User: The target is a winged helix-turn-helix domain-containing protein from Gammaproteobacteria, possibly just one domain of it, and the binder is a nanobody.

Target sequence: MKQRFHPEMSAVTIDMLMHALSEPVRLNILLILDKRGLTACADVYAALGIGKTNASHHFRILRENGLIRATMIGRDLHTQIRHQELEAKFPGLVGMVLGAWREERAPEAGA

Starting nanobody: QVQLVESGGGLVQAGGSLRLSCAASGSISSLDIIGWYRQAPGKQRELVAVINDEGDTVYADSVEGRSTISSDNAKNTVYLQLSSLKPEDTAVYYCNAIEYSTSYSDDAEEYWGQGTQVTVSS

Predicted complex (target, then binder):
Amino acid sequence: MKQRFHPEMSAVTIDMLMHALSEPVRLNILLILDKRGLTACADVYAALGIGKTNASHHFRILRENGLIRATMIGRDLHTQIRHQELEAKFPGLVGMVLGAWREERAPEAGA
Amino acid sequence: QVQLVESGGGLVQAGGSLRLSCAASGSISSLDIIGWYRQAPGKQRELVAVINDEGDTVYADSVEGRSTISSDNAKNTVYLQLSSLKPEDTAVYYCNAIEYSTSYSDDAEEYWGQGTQVTVSS
């Protein structure tokens, strides 16, 4: 399968990352992946309560701008954040962005 | 270019446990996703478990709660611990690895082992 674009990390620039990170849906996708690790795309859609077509658009932007990688595992497409590559090139960036987003969207603590 | 060799298969009584090993000819840290598939006679090959280079795991529903996949980078080996084995777990178990391309192409290299037989007797 050679139709899924994943840029080499050497080609990923800060403006590509900022573009991908500038959307609440994409930030929420990344929060799920940060918590769960390698996850089936359908499980991410279900956790967010969004439709496949809407989610596919956002996954494409995340993938093409270097935040995630998509892999067929068994019969299902799975995704993961490119943590090690991103941390090597942009130390602390992903952690800081997701940390800030958690603080901004944090629901009131409750049961 | 990478060779995968499975070991640890054999005959086991139902309810027993087995540990499968997959040794790679190169460093497993260069492989992005490594894991196990199985194929029973007359059935399609199916996922069992995979682990990525960050330690994230995915398990098939049929083995979740009864299996643990782990890696040992120093030994270039991935392990699958199976417990509470059932006759329906009888299959050839294959090691599989995915290595992402370093080019701008999204091609990935995929490697398969020769397989190891697991037979669970009632």
């Amino acid at each position: 399968m050679k139709q899924r674009f994943h840029p080499e990390m050497s080609a990923v620039t800060i403006d590509m990352l900022m573009h991908a990170l500038s959307e609440p849906v994409r930030l929420n996708i990344l929060l799920i992946l940060d918590k769960r690790g390698l996850t089936a795309c359908a499980d991410v859609y279900a956790a967010l309560g969004i439709g496949k077509t809407n989610a596919s658009h956002h996954f494409r932007i995340l993938r093409e701008n270097g935040l995630i990688r998509a892999t067929m595992i068994g019969r299902d497409l799975h995704t993961q954040i490119r943590h090690q590559e991103l941390e090597a090139k942009f130390p602390g960036l992903v952690g800081m962005v997701l940390g800030a987003w958690r603080e901004e969207r944090a629901p009131e603590a409750g049961a | 270019q990478v060779q995968l060799v499975e070991s640890g298969g054999g005959l086991v009584q139902a309810g027993g446990s087995l540990r499968l090993s997959c040794a790679a000819s190169g460093s497993i840290s260069s492989l992005d996703i490594i894991g196990w598939y199985r194929q029973a006679p007359g059935k399609q090959r199916e996922l069992v478990a995979v682990i990525n280079d960050e330690g994230d795991t995915v398990y098939a529903d049929s083995v979740e709660g009864r299996s643990t996949i782990s890696s040992d980078n120093a030994k270039n080996t991935v392990y699958l611990q199976l417990s509470s084995l059932k006759p329906e777990d009888t299959a050839v178990y294959y090691c599989n690895a995915i290595e992402y391309s370093t080019s701008y192409s999204d091609d990935a290299e995929e490697y398969w082992g020769q397989g190891t037989q697991v037979t669970v007797s009632s």

Where is the site?

Model: It spans the target's N-terminal loop, G37 and L38, the strands and turn from R69 to Q80, and helix residues H83 and Q84. Numbering runs sequentially along each chain, without an antibody scheme. All structures and binding outcomes here come from a model, not from measurement.

User: I need a binder at least as good as the starting design. Does N52V+Y104L+D106S clear that bar?

Model: No, it is predicted to fall far short, with no reliable placement on the target. Valine cannot make the binder's N52 hydrogen bond to target Q80, and the other substitutions alter CDR3 residues beside target F5. Any of these could contribute.

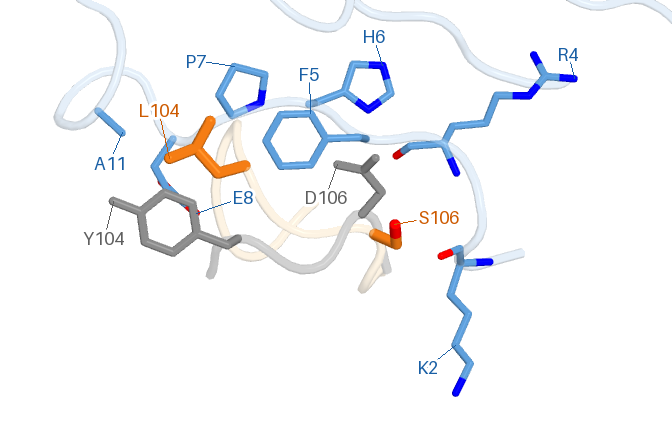
Binder D106S and Y104L overlaid near target F5 and E8, with old side chains gray, new ones orange and target residues blue. In every panel, a dashed line is a polar contact in that particular model; the text counts only contacts that most of the models share.

User: If the running best acquires V58N+Y100R+S103N, which way would binding move?

Model: Sharply downward in the prediction, and the pose becomes uncertain. Binder V58 rests against target L38 and H78, S103's backbone bonds to target E8, and Y100 lies against target R69 while hydrogen-bonding to T71. Arginine beside R69 may be repelled.

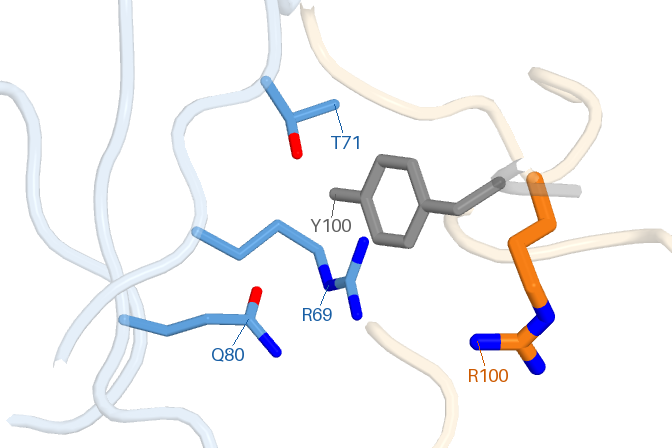
Binder Y100R with target R69, T71 and Q80.

User: Is binding enhanced by I98Y+T102R?

Model: No, predicted binding is greatly diminished, with no dependable pose. In CDR3, I98 only grazes target T71 and M72, and T102 grazes target E8. Such light contacts explain little, though the larger replacements may crowd the loop.

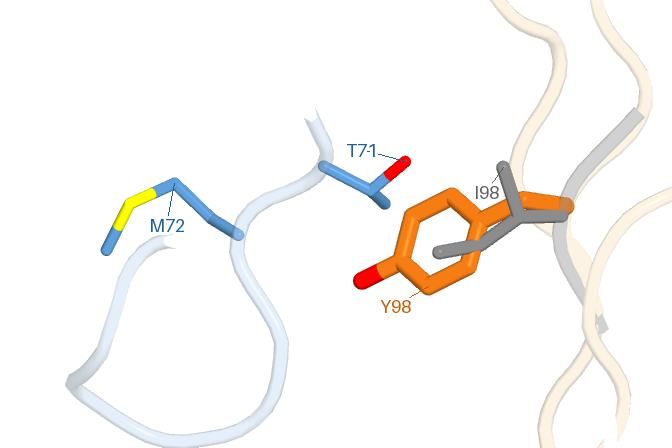
Binder I98Y overlaid beside target T71 and M72.

User: True or false: I33P+N52D would outperform the running best.

Model: False, it is expected to underperform badly, and its position is unresolved. Binder I33, in CDR1, sits against target T71 and I73, and proline may distort its backbone. Aspartate removes the hydrogen-bond donor of N52, which partners target Q80.

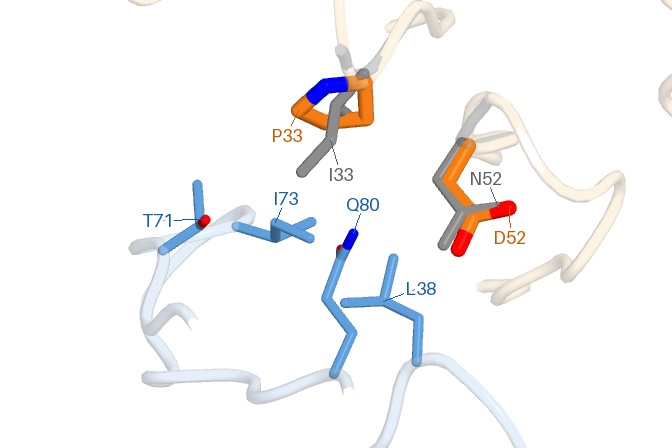
Binder I33P and N52D overlaid near target T71, I73 and Q80.

User: Would V50I+E54M+I98M bind better or worse?

Model: Far worse, the model says, without a trustworthy complex. Binder V50 touches target I73, E54 hydrogen-bonds to the backbone of target H83 and Q84, and I98 skims target T71. Methionine gives up E54's bonds, but the three effects cannot be separated.

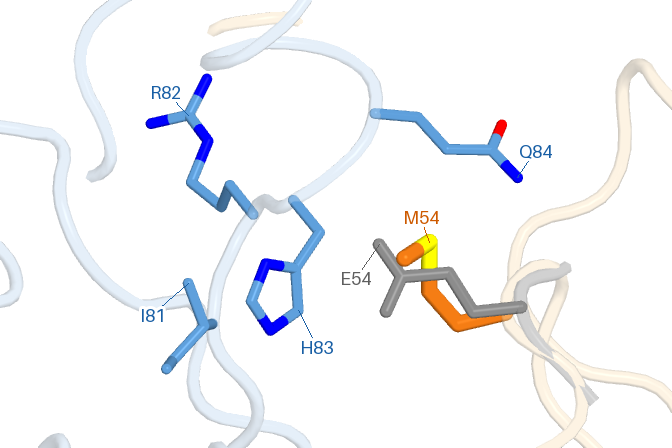
Binder E54M overlaid by target H83 and Q84.

User: Does E54R+D106A at least match the running best?

Model: No, it is predicted to fall well below it, with no convincing pose. Arginine reverses the binder's charge beside target H83 and Q84, a plausible mismatch with R82 nearby. Alanine also shortens binder D106, which leans on target F5.

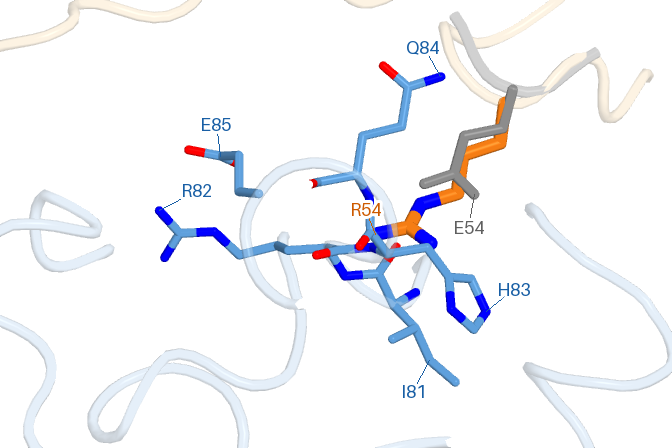
Binder E54R overlaid by target R82, H83 and Q84.

User: Suppose the running best gains I33E+Y104T+D106L. Where does binding go?

Model: Steeply downward, most likely, and the model cannot place it with confidence. Glutamate puts a charge where binder I33 meets nonpolar target I73, which may be costly. The CDR3 substitutions also change both residues next to target F5.

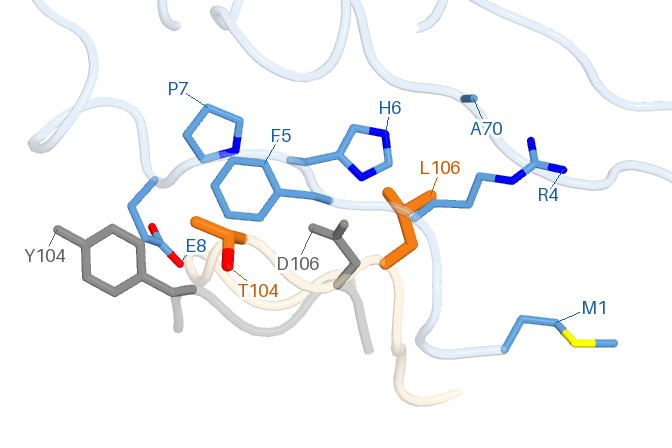
Binder D106L and Y104T overlaid near target F5, H6 and E8.

User: Does Y100F+S103Y enhance binding?

Model: No, computed binding drops heavily and the pose is unreliable. Phenylalanine lacks the hydroxyl of binder Y100, its likely link to target T71. Tyrosine adds bulk where binder S103's backbone bonds to target E8, so either substitution could be responsible.

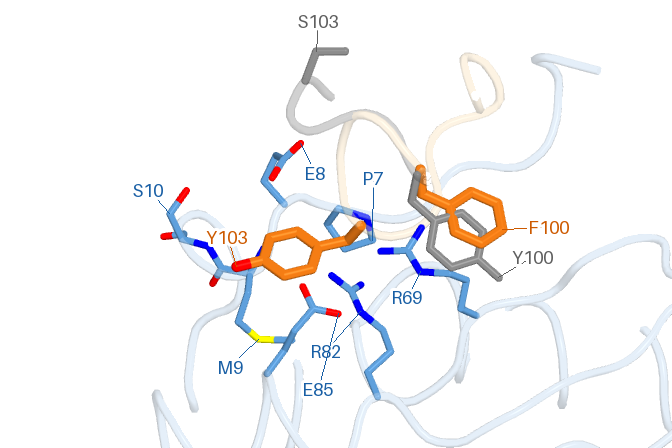
Binder Y100F and S103Y overlaid near target E8 and R69.

User: True or false: I34M+T102S+A108F would beat the running best.

Model: False, it is predicted to underperform, with an uncertain pose. Binder I34 and A108 have no consistent target contact, and T102 only brushes target E8, so the contacts do not explain the decline.

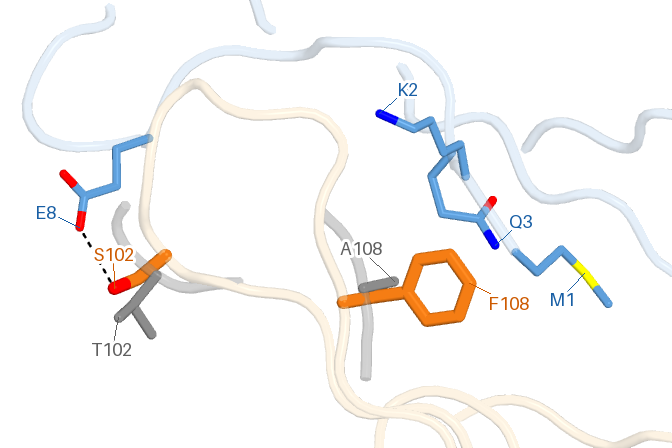
Binder A108F and T102S with target M1, K2, Q3 and E8.

User: Would E54L+Y104R+A108E bind better or worse?

Model: Better in the prediction, so it becomes the running best. Binder L54 gives up glutamate's hydrogen bonds but still nestles against target H83 and Q84. R104 grazes target E8, where tyrosine grazes F5, and E108 comes just within reach of target A70 and T71. Binder Y100 gains a hydrogen bond to target Q80, while D53 loses its backbone bond to target Q84.

Position 54 evidently can do without charge. Still, the methionine variant fares poorly, so being nonpolar guarantees nothing, and leucine cannot take sole credit.

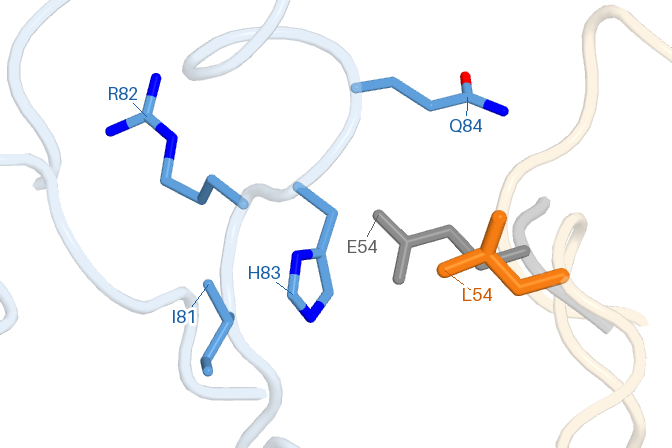
Binder E54L with target R82, H83 and Q84.

User: Does V58L+T102Y clear this new bar?

Model: No, it is expected to fall far short, with no credible pose. Leucine may overfill binder V58's place against target L38 and H78. Tyrosine likewise enlarges binder T102, which barely reaches target E8.

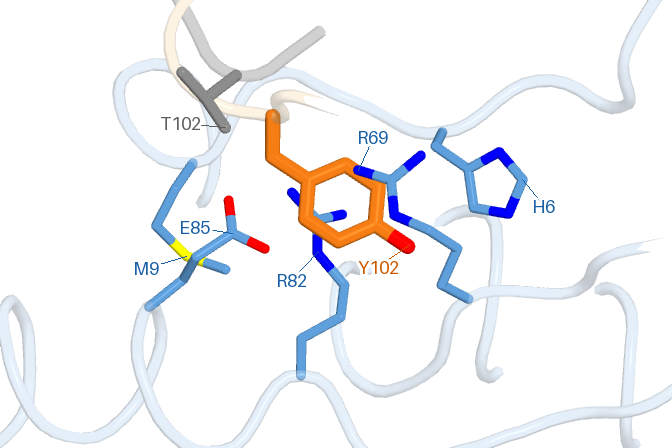
Binder T102Y overlaid near target H6, M9 and R69.

User: Which way would binding move with I33A+Y100W+S101G?

Model: A long way down, by the model, and the placement is doubtful. Alanine removes much of the binder's I33 surface against target T71 and I73. Tryptophan probably cannot reproduce Y100's bonds to target T71 and Q80, and glycine may loosen CDR3 at S101, which has no stable contact.

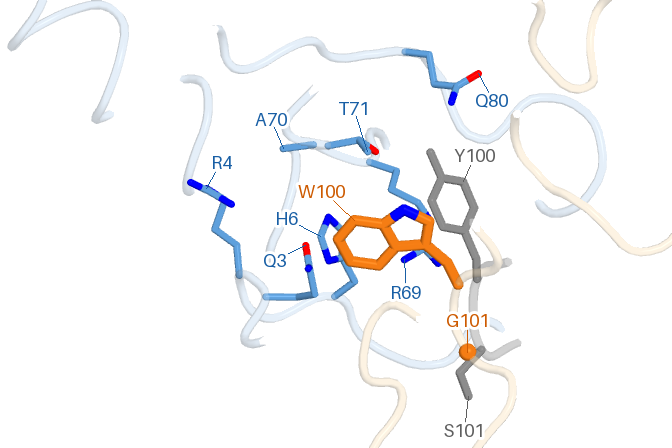
Binder Y100W and S101G overlaid near target R69, T71 and Q80.

User: Is binding enhanced by D56G+Y100L?

Model: No, modelled binding is much diminished, with no firm pose. Glycine removes the side chain of binder D56, which touches target G37 and bonds to the L38 backbone. Leucine offers neither Y100's ring against target R69 nor its hydrogen bonds.

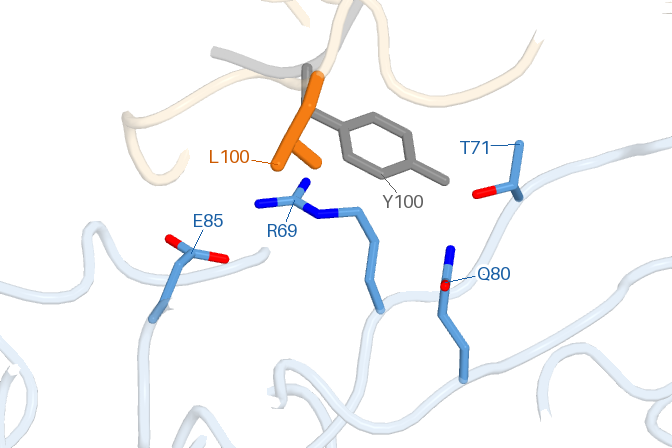
Binder Y100L overlaid near target R69, T71 and Q80.

User: True or false: S101I+T102S+S105E would outperform the running best.

Model: True, it is predicted to outperform it, and these substitutions carry forward. Binder S102 hydrogen-bonds and fits against target E8, which threonine only brushes. Position 101 still has no lasting contact, and position 105 trades a faint touch on target E8 for one on M1. The new bond may help, but T102S also appears in the weaker round nine variant, so context seems to matter.

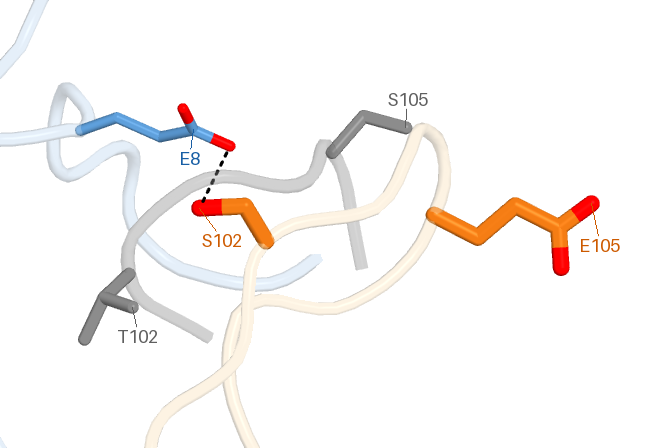
Binder S105E and T102S with target E8, the old binder overlaid on the new pose.

User: Would D53S+D106N bind better or worse?

Model: Better, according to the model, making it the running best. In CDR2, S53 hydrogen-bonds to target Q84, which aspartate by now only grazes. In CDR3, position 106 moves from a slight contact with target M1 to one with K2. The added bond is a plausible cause, though neither substitution is tested alone.

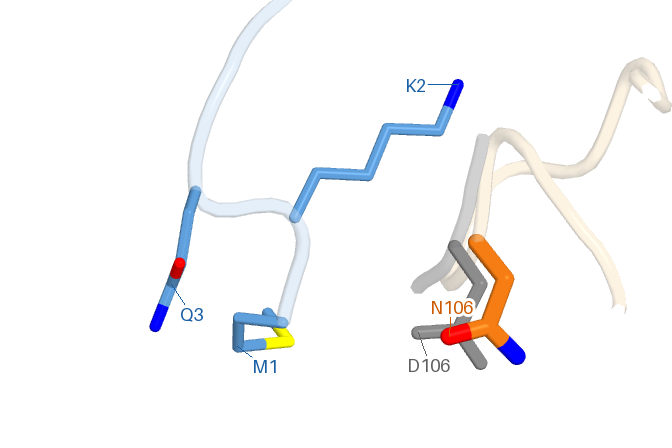
Binder D106N with target M1, K2 and Q3.

User: Does I98E+S103W do at least as well?

Model: No, it is predicted to fall far short, and the pose shifts. Binder I98 now rests on target T71, whereas glutamate merely skims T71 and M72. W103 lies against target H6 and R69, replacing S103's backbone bond to target K2.

Binder D32 gains a salt bridge with target R69 and a bond to Q80, and I33 reaches target L38. However, binder Y100 loses both hydrogen bonds and S102 stops pressing on target E8. The new contacts apparently do not make up for those lost.

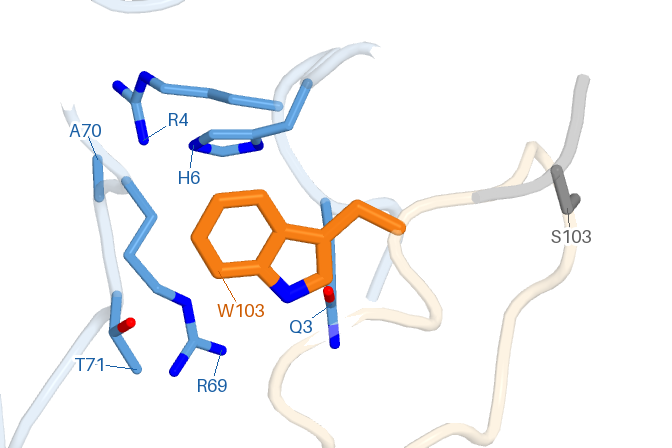
Binder S103W near target H6, R69 and T71, the old binder overlaid on the new pose.

User: Which design is best overall?

Model: The round fifteen design, carrying D53S+E54L+S101I+T102S+Y104R+S105E+D106N+A108E. It has a confidently modelled interface and is predicted to bind far better than the start.

Final nanobody: QVQLVESGGGLVQAGGSLRLSCAASGSISSLDIIGWYRQAPGKQRELVAVINSLGDTVYADSVEGRSTISSDNAKNTVYLQLSSLKPEDTAVYYCNAIEYISSRENDEEEYWGQGTQVTVSS

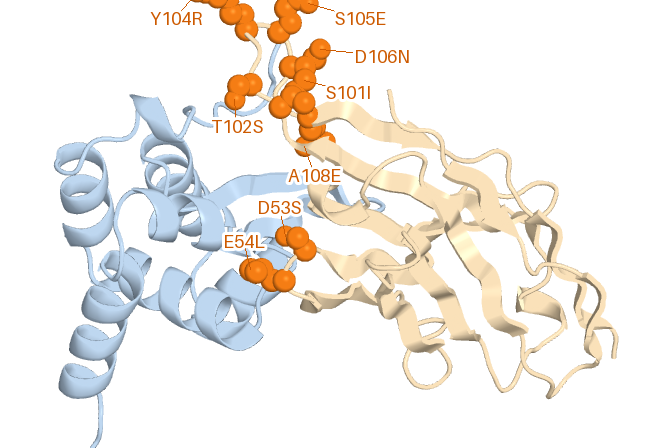
The whole final complex, target pale blue and binder pale orange, with side chains that differ from the start as orange spheres.

User: What does this target want from a binder?

Model: The predictions favor nonpolar binder residues I33, L47 and V50 around target I73, V58 against L38 and H78, and I98 on T71. Binder Y100 supplies a ring against target R69 and bonds to T71 and Q80, and every variant replacing it fares far worse.

Polar binder groups surround this core: Y37 bonds to the target's G74 backbone, Q44 to R75, N52 to Q80, and D56 to the L38 backbone. Binder D107 forms a salt bridge with target R69. The favored combinations also put serine at 53 and leucine at 54 beside target Q84, and serine at 102 beside E8.

The predictions argue against replacing I33, N52 or Y100, placing large side chains at 102 or 103, and putting charge at 98. Since substitutions always come in groups, these are patterns rather than isolated effects.